Side-chain replacements in a nanobody against an anti-sigma factor antagonist

The target, an anti-sigma factor antagonist from unclassified Candidatus Rokubacteria: MEIAVRRESSLIIVDMAGEIDVNAVARIRDTLGDLTKAASPQIVVNLTGATYIDSSGLGILMAARREALKGGGRLALCGMTKDVRMVLELTRLNKFFEIYDDEATARARFT

The starting binder, a nanobody: QVQLVESGGGLVQAGGSLRLSCAASGFTISDASTWWYRQAPGKEREWVAAIYADDGKTWYADSVKGRFTISRDNAKNTVYLQMNSLKPEDTAVYYCNVLDFSSGSTTPNYWGQGTQVTVSA

Predicted starting complex, target first:
């Protein structure tokens, strides 16, 4: 699992690639924890490279979303594959996240 | 307080069967997705089966398809994992995990303590 942070003006894009699962949670938590502590964090998690997600991966993304909202910001998801989207629907998380088809669409909504 | 208690683990010969239980308290199990995980000695924890909230749709890892069945008894607030045709490679501690965001918790994942399953050749 690979994670990369891109900073573009007031927008933070977090690229996640590979398996977003129970074994990746600590690294994801450390990365998103720092970002969500900023004032009014504006975060887009780009899941284009994500091949897999489980309940632990979803849980850490949900925790990060709640933390961003608490700080007056927001966290959105974009670029989900069919398999990853299906898991969000199984867990009903599709109701809680701002979800965009791709990064370009998400960027347009954040600015 | 949310609690998950796994039970039903034990020692069984290859080809045998076990039924694991995940009993929930502090929330309604049908409002959440429930996932069974396992962790073999020296291995990373892995997902094996899940049951979706409401309609009970099920999902399985390829390694257990056709052998394991996940189910839910809403009256007992319990999720089950029926494990048939067990193999030595199924030896692991089995954990249930609930993803529940309806409680308002900042940590929507809850884990049980695990139950040991040992499959002898």
């Amino acid at each position: 699992m690979e994670i990369a942070v891109r900073r573009e003006s007031s927008l933070i894009i977090v690229d996640m690639a590979g398996e977003i699962d129970v074994n990746a949670v600590a690294r994801i938590r450390d990365t998103l924890g720092d970002l969500t502590k900023a004032a009014s964090p504006q975060i887009v998690v780009n899941l284009t490279g994500a091949t897999y997600i489980d309940s632990s991966g979803l849980g850490i993304l949900m925790a990060a979303r709640r933390e961003a909202l608490k700080g007056g910001g927001r966290l959105a998801l974009c670029g989900m594959t069919k398999d990853v989207r299906m898991v969000l629907e199984l867990t009903r998380l599709n109701k809680f996240f701002e979800i965009y088809d791709d990064e370009a669409t998400a960027r347009a909504r954040f600015t | 307080q949310v609690q998950l208690v796994e039970s039903g683990g034990g020692l069984v010969q290859a080809g045998g069967s076990l039924r694991l239980s995940c009993a929930a308290s502090g929330f309604t199990i049908s409002d959440a997705s429930t996932w069974w995980y396992r962790q073999a000695p020296g291995k990373e924890r892995e997902w094996v089966a899940a049951i979706y909230a409401d309609d009970g749709k099920t999902w399985y890892a390829d390694s257990v398809k056709g052998r394991f069945t996940i189910s839910r008894d809403n009256a007992k607030n319990t999720v089950y994992l029926q494990m048939n045709s067990l193999k030595p490679e199924d030896t692991a501690v089995y954990y249930c995990n609930v993803l529940d965001f309806s409680s308002g918790s900042t940590t929507p994942n809850y884990w049980g303590q695990g139950t040991q399953v040992t499959v002898s050749a």

The site was largely helical. It included a polar spot at target D54 and S55, with V22 and N23 nearby, and a mostly nonpolar surface formed by target L58, M62, M86, V87, L90, T91, L93 and F96, bordered by R66 and R92. The binder's framework met the polar spot, where its Y37 made hydrogen bonds. Its CDR2 loop lay along target M86 to R92, and its CDR3 loop reached from target S55 across to R66 and F96.

Numbering is sequential along each chain and follows no antibody scheme, and both chains happened to have a Y52 and a D54. Every structure and outcome here was computed, and none was measured. Each mutant was compared with the parent sequence, meaning the best design up to that point.

Mutant 1. S105T, in CDR3, left predicted binding essentially unchanged. The serine had a backbone-mediated hydrogen bond with target R66, whereas threonine only grazed that arginine. Binder W47 also lost its packing against target Y52, and binder F101 against target T91. These contacts seemed dispensable, but with nothing gained, the parent sequence stayed.

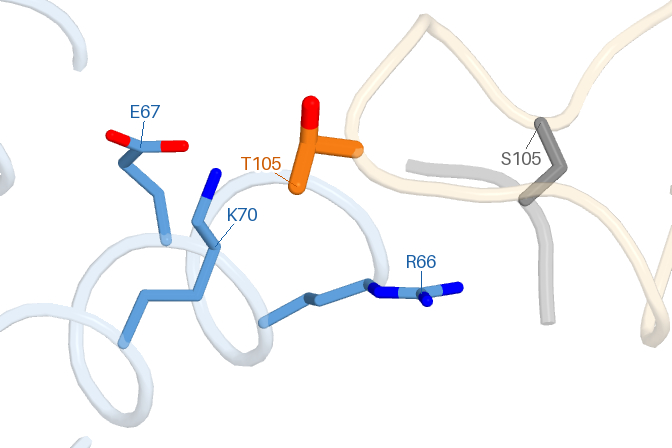
S105T near target R66, E67 and K70, with the old side chain in gray, the new one in orange and target residues in blue. Each close-up shows one of several predicted models, with close polar atoms joined by dashes; some don't hold up in repeat predictions, and the text doesn't count them.

Mutant 2. S33A, in CDR1, greatly reduced predicted binding. Serine had made only glancing contact with target T91, yet without its hydroxyl the binder could not be placed reliably. The contacts did not explain so large an effect, although a role in shaping the binder's own loops was possible.

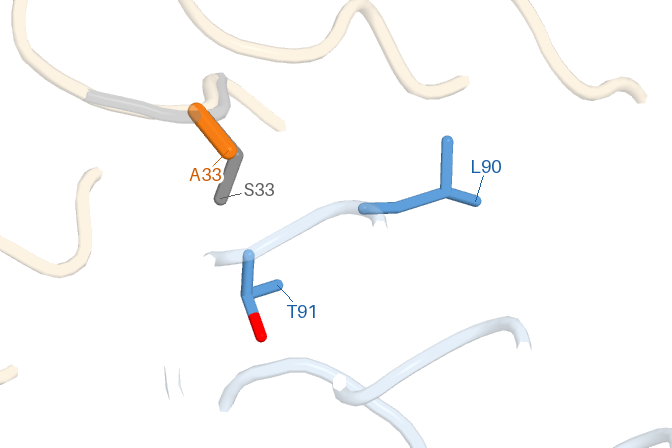
S33A beside target L90 and T91.

Mutant 3. With P108S, in CDR3, predicted binding was reduced. The proline ring had rested on target G59 and M62, while serine found no lasting partner. Binder Y37 and F101 lost packing against target D54 and R92 respectively, and binder R45 lost its backbone hydrogen bond with target N23. A small polar side chain probably covered this nonpolar stretch of helix poorly.

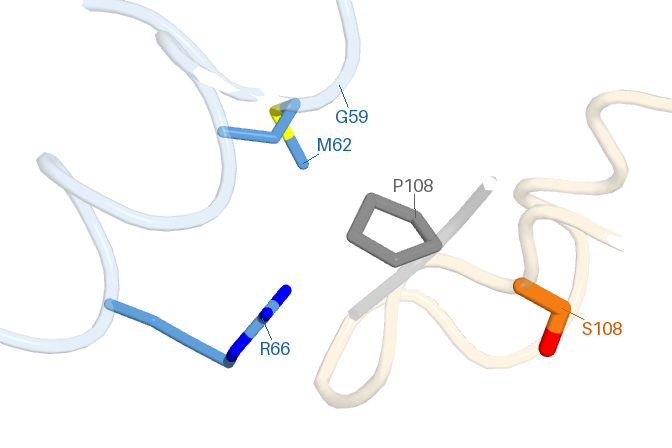
P108S with target G59, M62 and R66.

Mutant 4. G104S made no appreciable difference to predicted binding. Glycine and serine both merely brushed target R66, though binder F101 stopped packing against target T91. This peripheral CDR3 position apparently had room for a small side chain, and the parent sequence was retained.

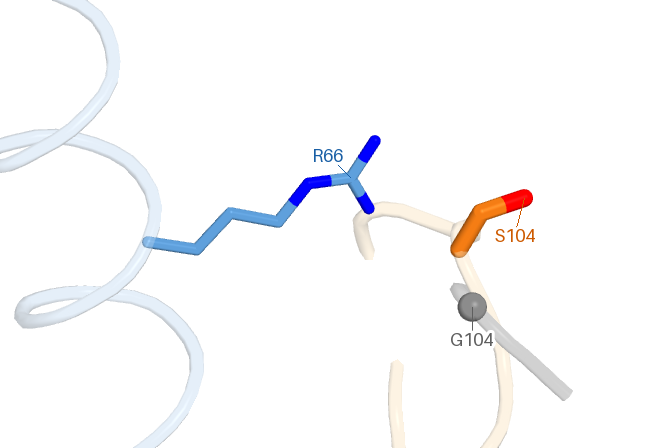
G104S next to target R66.

Mutant 5. N97V+L99F sharply reduced predicted binding. In the parent's CDR3, N97 had hydrogen-bonded to target S55, and L99 had sat against target S55, L58 and T91. The mutant gave no trustworthy complex. Valine could not supply that hydrogen bond and phenylalanine may have crowded the leucine's space, but their effects could not be separated.

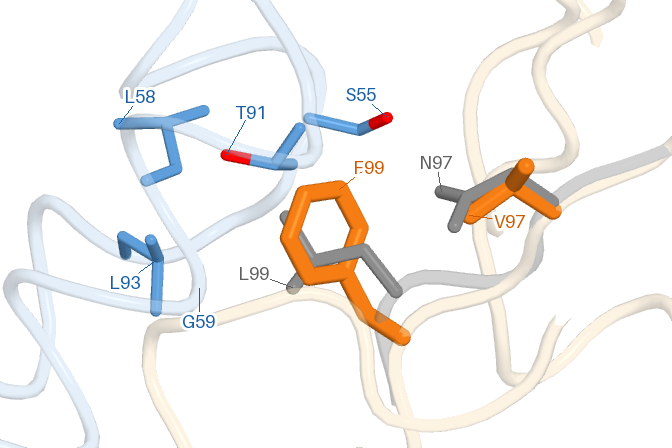
N97V+L99F among target S55, L58, G59, T91 and L93.

Mutant 6. For F101D+N109K, both in CDR3, predicted binding was greatly reduced. Binder F101 had lain against target T91, R92, L93 and F96, and binder N109 had hydrogen-bonded to the backbone of target S55. No dependable arrangement emerged afterward. A carboxylate on a largely nonpolar patch could have been costly, as could a long lysine in place of a compact amide.

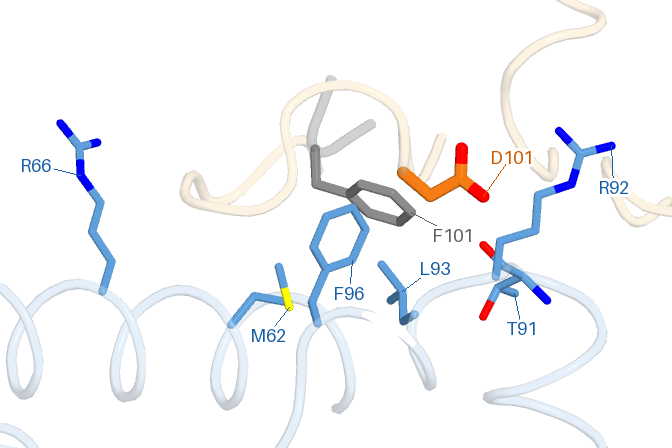
F101D with target M62, R66, T91, R92, L93 and F96.

Mutant 7. Y52H+L99P reduced predicted binding by a wide margin. Binder Y52, in CDR2, had covered target L90 and T91, and binder L99 had also reached T91. The mutant's placement was too uncertain to assign contacts. Histidine offered less nonpolar surface and proline may have distorted the CDR3 backbone, so either could have been responsible.

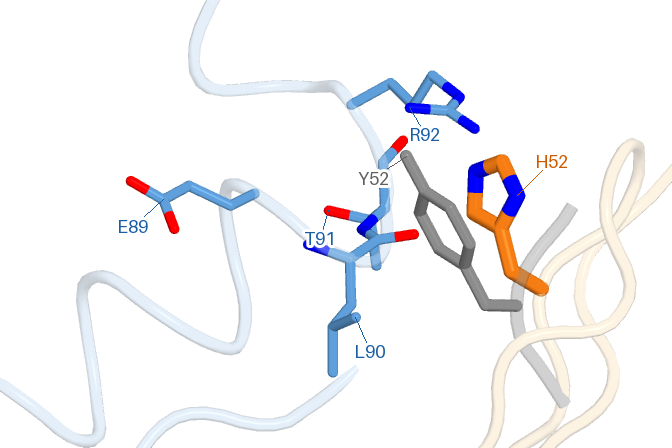
Y52H in the binder, beside target E89, L90, T91 and R92.

Mutant 8. After K57F, in CDR2, predicted binding was much reduced. Lysine had leaned on target L90, presumably through its hydrocarbon stem, and with phenylalanine no convincing complex was found. A ring might have seemed a good partner for leucine, so that contact did not account for the loss. Lysine's flexibility or charge may have mattered.

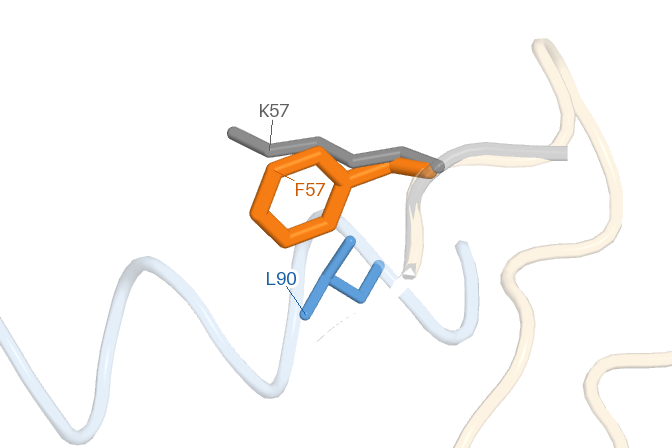
K57F next to target L90.

Mutant 9. S33G+D54E reduced predicted binding. In CDR2, glutamate preserved the aspartate's salt bridge to target R92, but now packed against target L90 and formed a backbone-to-backbone hydrogen bond with it. Glycine gave up the serine's faint contact with target T91, and binder F101 lost packing against target T91 and R92. The new contacts evidently did not offset the cost, whichever replacement caused it.

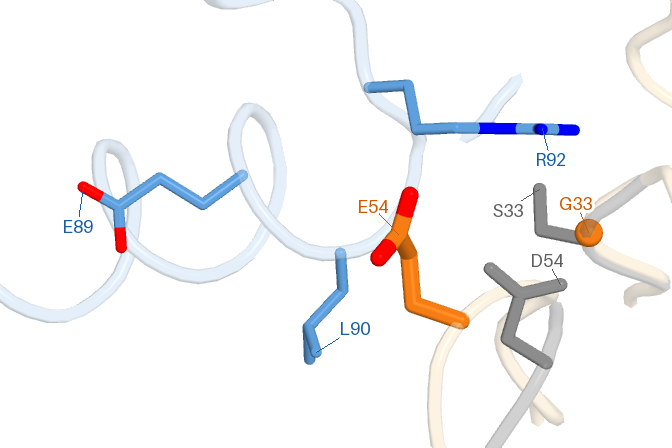
S33G+D54E in the binder, with target E89, L90 and R92.

Mutant 10. With L99V, predicted binding was reduced. Leucine had spanned target S55, L58 and T91, whereas valine scarcely reached S55. Binder N109 lost its hydrogen bond to the target S55 backbone, and binder F101 its packing against target R92. Nonpolar character alone seemed insufficient here without the leucine's reach.

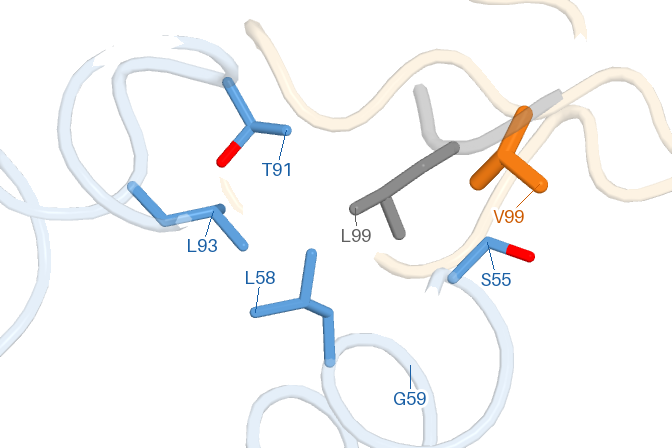
L99V among target S55, L58, G59, T91 and L93.

Mutant 11. D54Y+K57M left predicted binding severely reduced. The parent's D54 had formed a salt bridge with target R92 and its K57 had rested on target L90, but the mutant had no reliable position on the target. Removing the negative charge beside an arginine was one plausible cause. Since K57F alone had also done badly, losing the lysine was another.

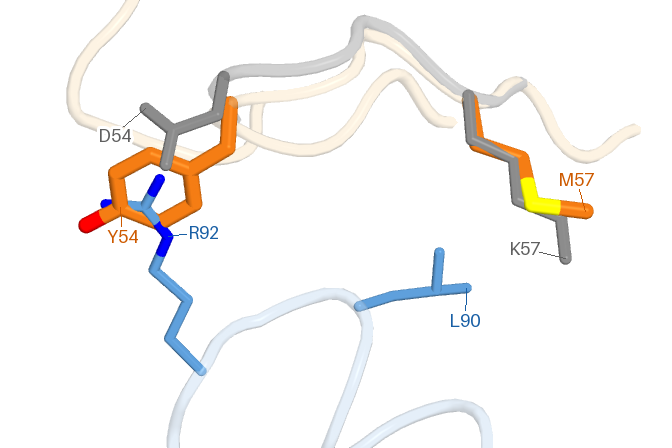
D54Y+K57M in the binder, near target L90 and R92.

Mutant 12. A53L+G104E improved predicted binding, and this mutant became the parent sequence. In CDR2, alanine had hardly reached target L90 and R92, while leucine packed against R92, a contact that binder F101 gave up. Binder E104, like the glycine before it, only skimmed target R66. The added packing was the more visible explanation, although longer-range attraction between glutamate and arginine could have contributed.

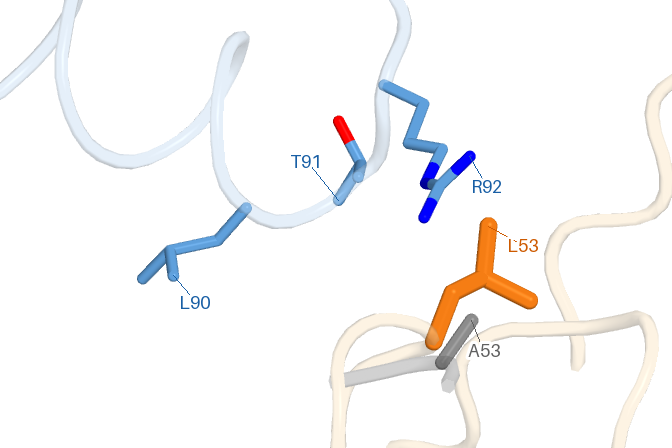
A53L beside target L90, T91 and R92.

Mutant 13. S105D left predicted binding about the same and was not kept. The backbone hydrogen bond with target R66 disappeared, and aspartate made no persistent contact in its place. As with threonine earlier, that bond appeared to matter little, and placing an acid near an arginine did not guarantee a salt bridge.

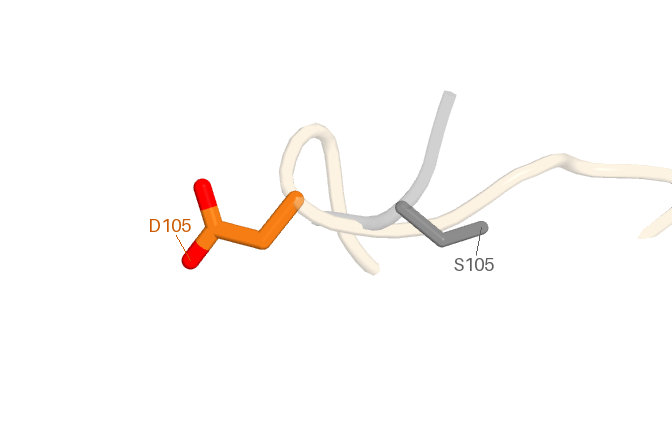
S105D, with no target residue close enough to be drawn.

Mutant 14. With F101A, predicted binding was improved, and the replacement was carried forward. In this parent, phenylalanine had packed against target M62, T91 and L93, whereas alanine only lightly touched target T91, R92, L93 and F96. Binder L99 regained packing against target T91, while binder W47 lost its contact with target Y52. Removing the bulky ring may have let neighboring side chains settle better, even at the expense of direct contact.

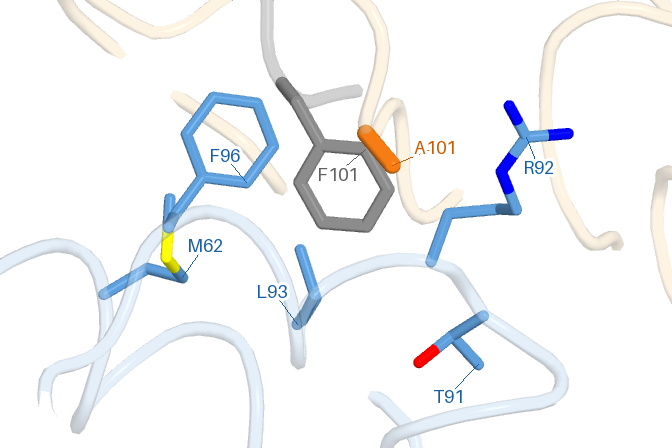
F101A with target M62, T91, R92, L93 and F96.

Mutant 15. L53A+A101Y reduced predicted binding. Shortening binder L53 removed its packing against target T91 and R92. The tyrosine lay against target T91 and L93 and hydrogen-bonded to the T91 backbone. Binder L99 traded target T91 for M62, and binder S103 gained a backbone hydrogen bond with target R66. The result fitted a preference for bulk at binder position 53 over 101, without isolating either replacement.

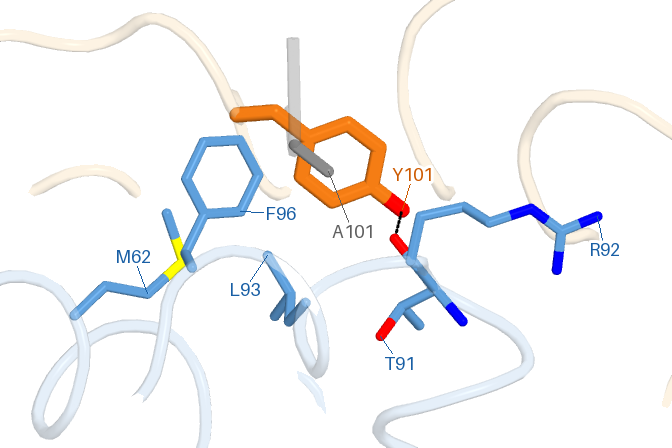
A101Y with target M62, T91, R92, L93 and F96.

Mutant 16. Y52F, in the binder's CDR2, improved predicted binding and entered the parent sequence. The ring still covered target L90 and T91. Binder W47 regained packing against target Y52 and binder W59 reached target V87, while binder D54 lost packing against target R92 but kept the salt bridge. The hydroxyl was probably a burden on this mostly nonpolar surface, which a plain aromatic ring suited better.

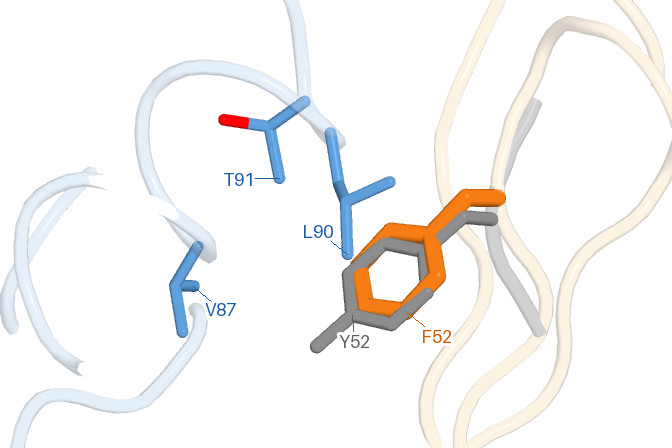
Y52F in the binder, beside target V87, L90 and T91.

Mutant 17. For S103F+P108F, predicted binding was improved, and both replacements were kept. Binder F108 packed against target M62 and R66, where proline had met G59 and M62. Binder position 103 merely exchanged a faint contact with target F96 for one with R66. Binder A101 now rested on target F96, and binder W59 lost target V87. An aromatic face suits both methionine and arginine, making F108 the likelier contributor, though it was not tested alone.

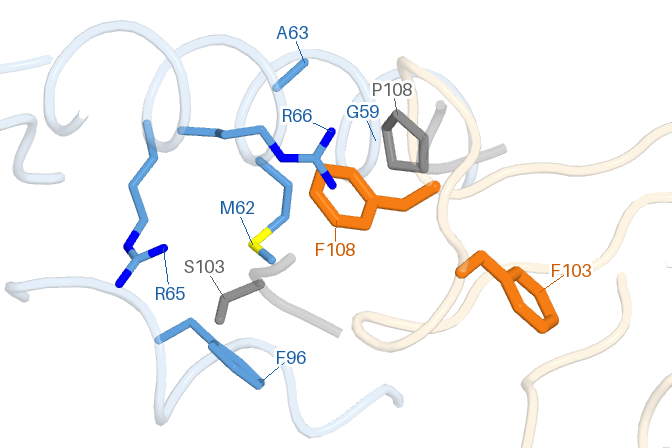
S103F+P108F with target G59, M62, A63, R65, R66 and F96.

The best design overall carried Y52F+A53L+F101A+S103F+G104E+P108F, and its predicted binding was greatly improved over the start. Its sequence was: QVQLVESGGGLVQAGGSLRLSCAASGFTISDASTWWYRQAPGKEREWVAAIFLDDGKTWYADSVKGRFTISRDNAKNTVYLQMNSLKPEDTAVYYCNVLDASFESTTFNYWGQGTQVTVSA

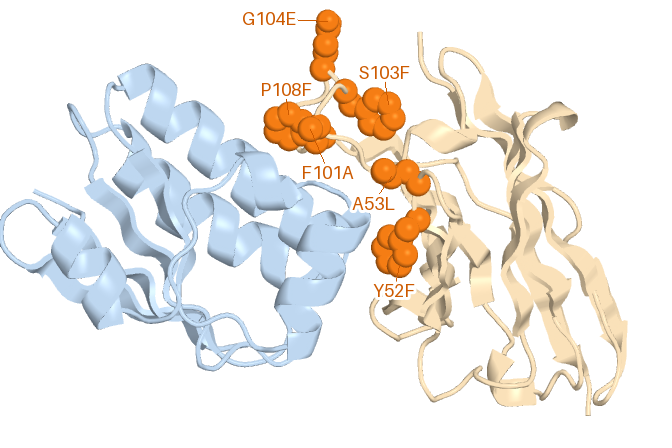
The whole final complex, with the target in pale blue, the binder in pale orange and side chains that differ from the start as orange spheres.

Taken together, the predictions favored a polar anchor with closely fitted nonpolar packing beside it. Binder Y37, N97 and N109 hydrogen-bonded to target S55, and Y37 also to target D54. Binder W35, E44, R45, W47, W59 and W111 supplied further contact, though they were never varied. Binder position 99 did best with leucine, which reached target L58, T91 and L93. Along target L90 to R92, the favored CDR2 had phenylalanine at 52, leucine at 53, aspartate at 54 for the salt bridge, and lysine at 57. The favored CDR3 had a small residue at 101 and a nonpolar ring at 108 against target M62, while its positions 104 and 105 tolerated the replacements tried.

The predictions argued against shortening binder L99, putting a small polar residue at 108, or replacing S33 or K57, however modest their contacts looked. Mutants that removed binder N97, N109 or the charge at 54 also fared badly, though always with a second replacement present. Above all, they favored side chains sized to their place on the target, since more direct contact did not always mean better predicted binding.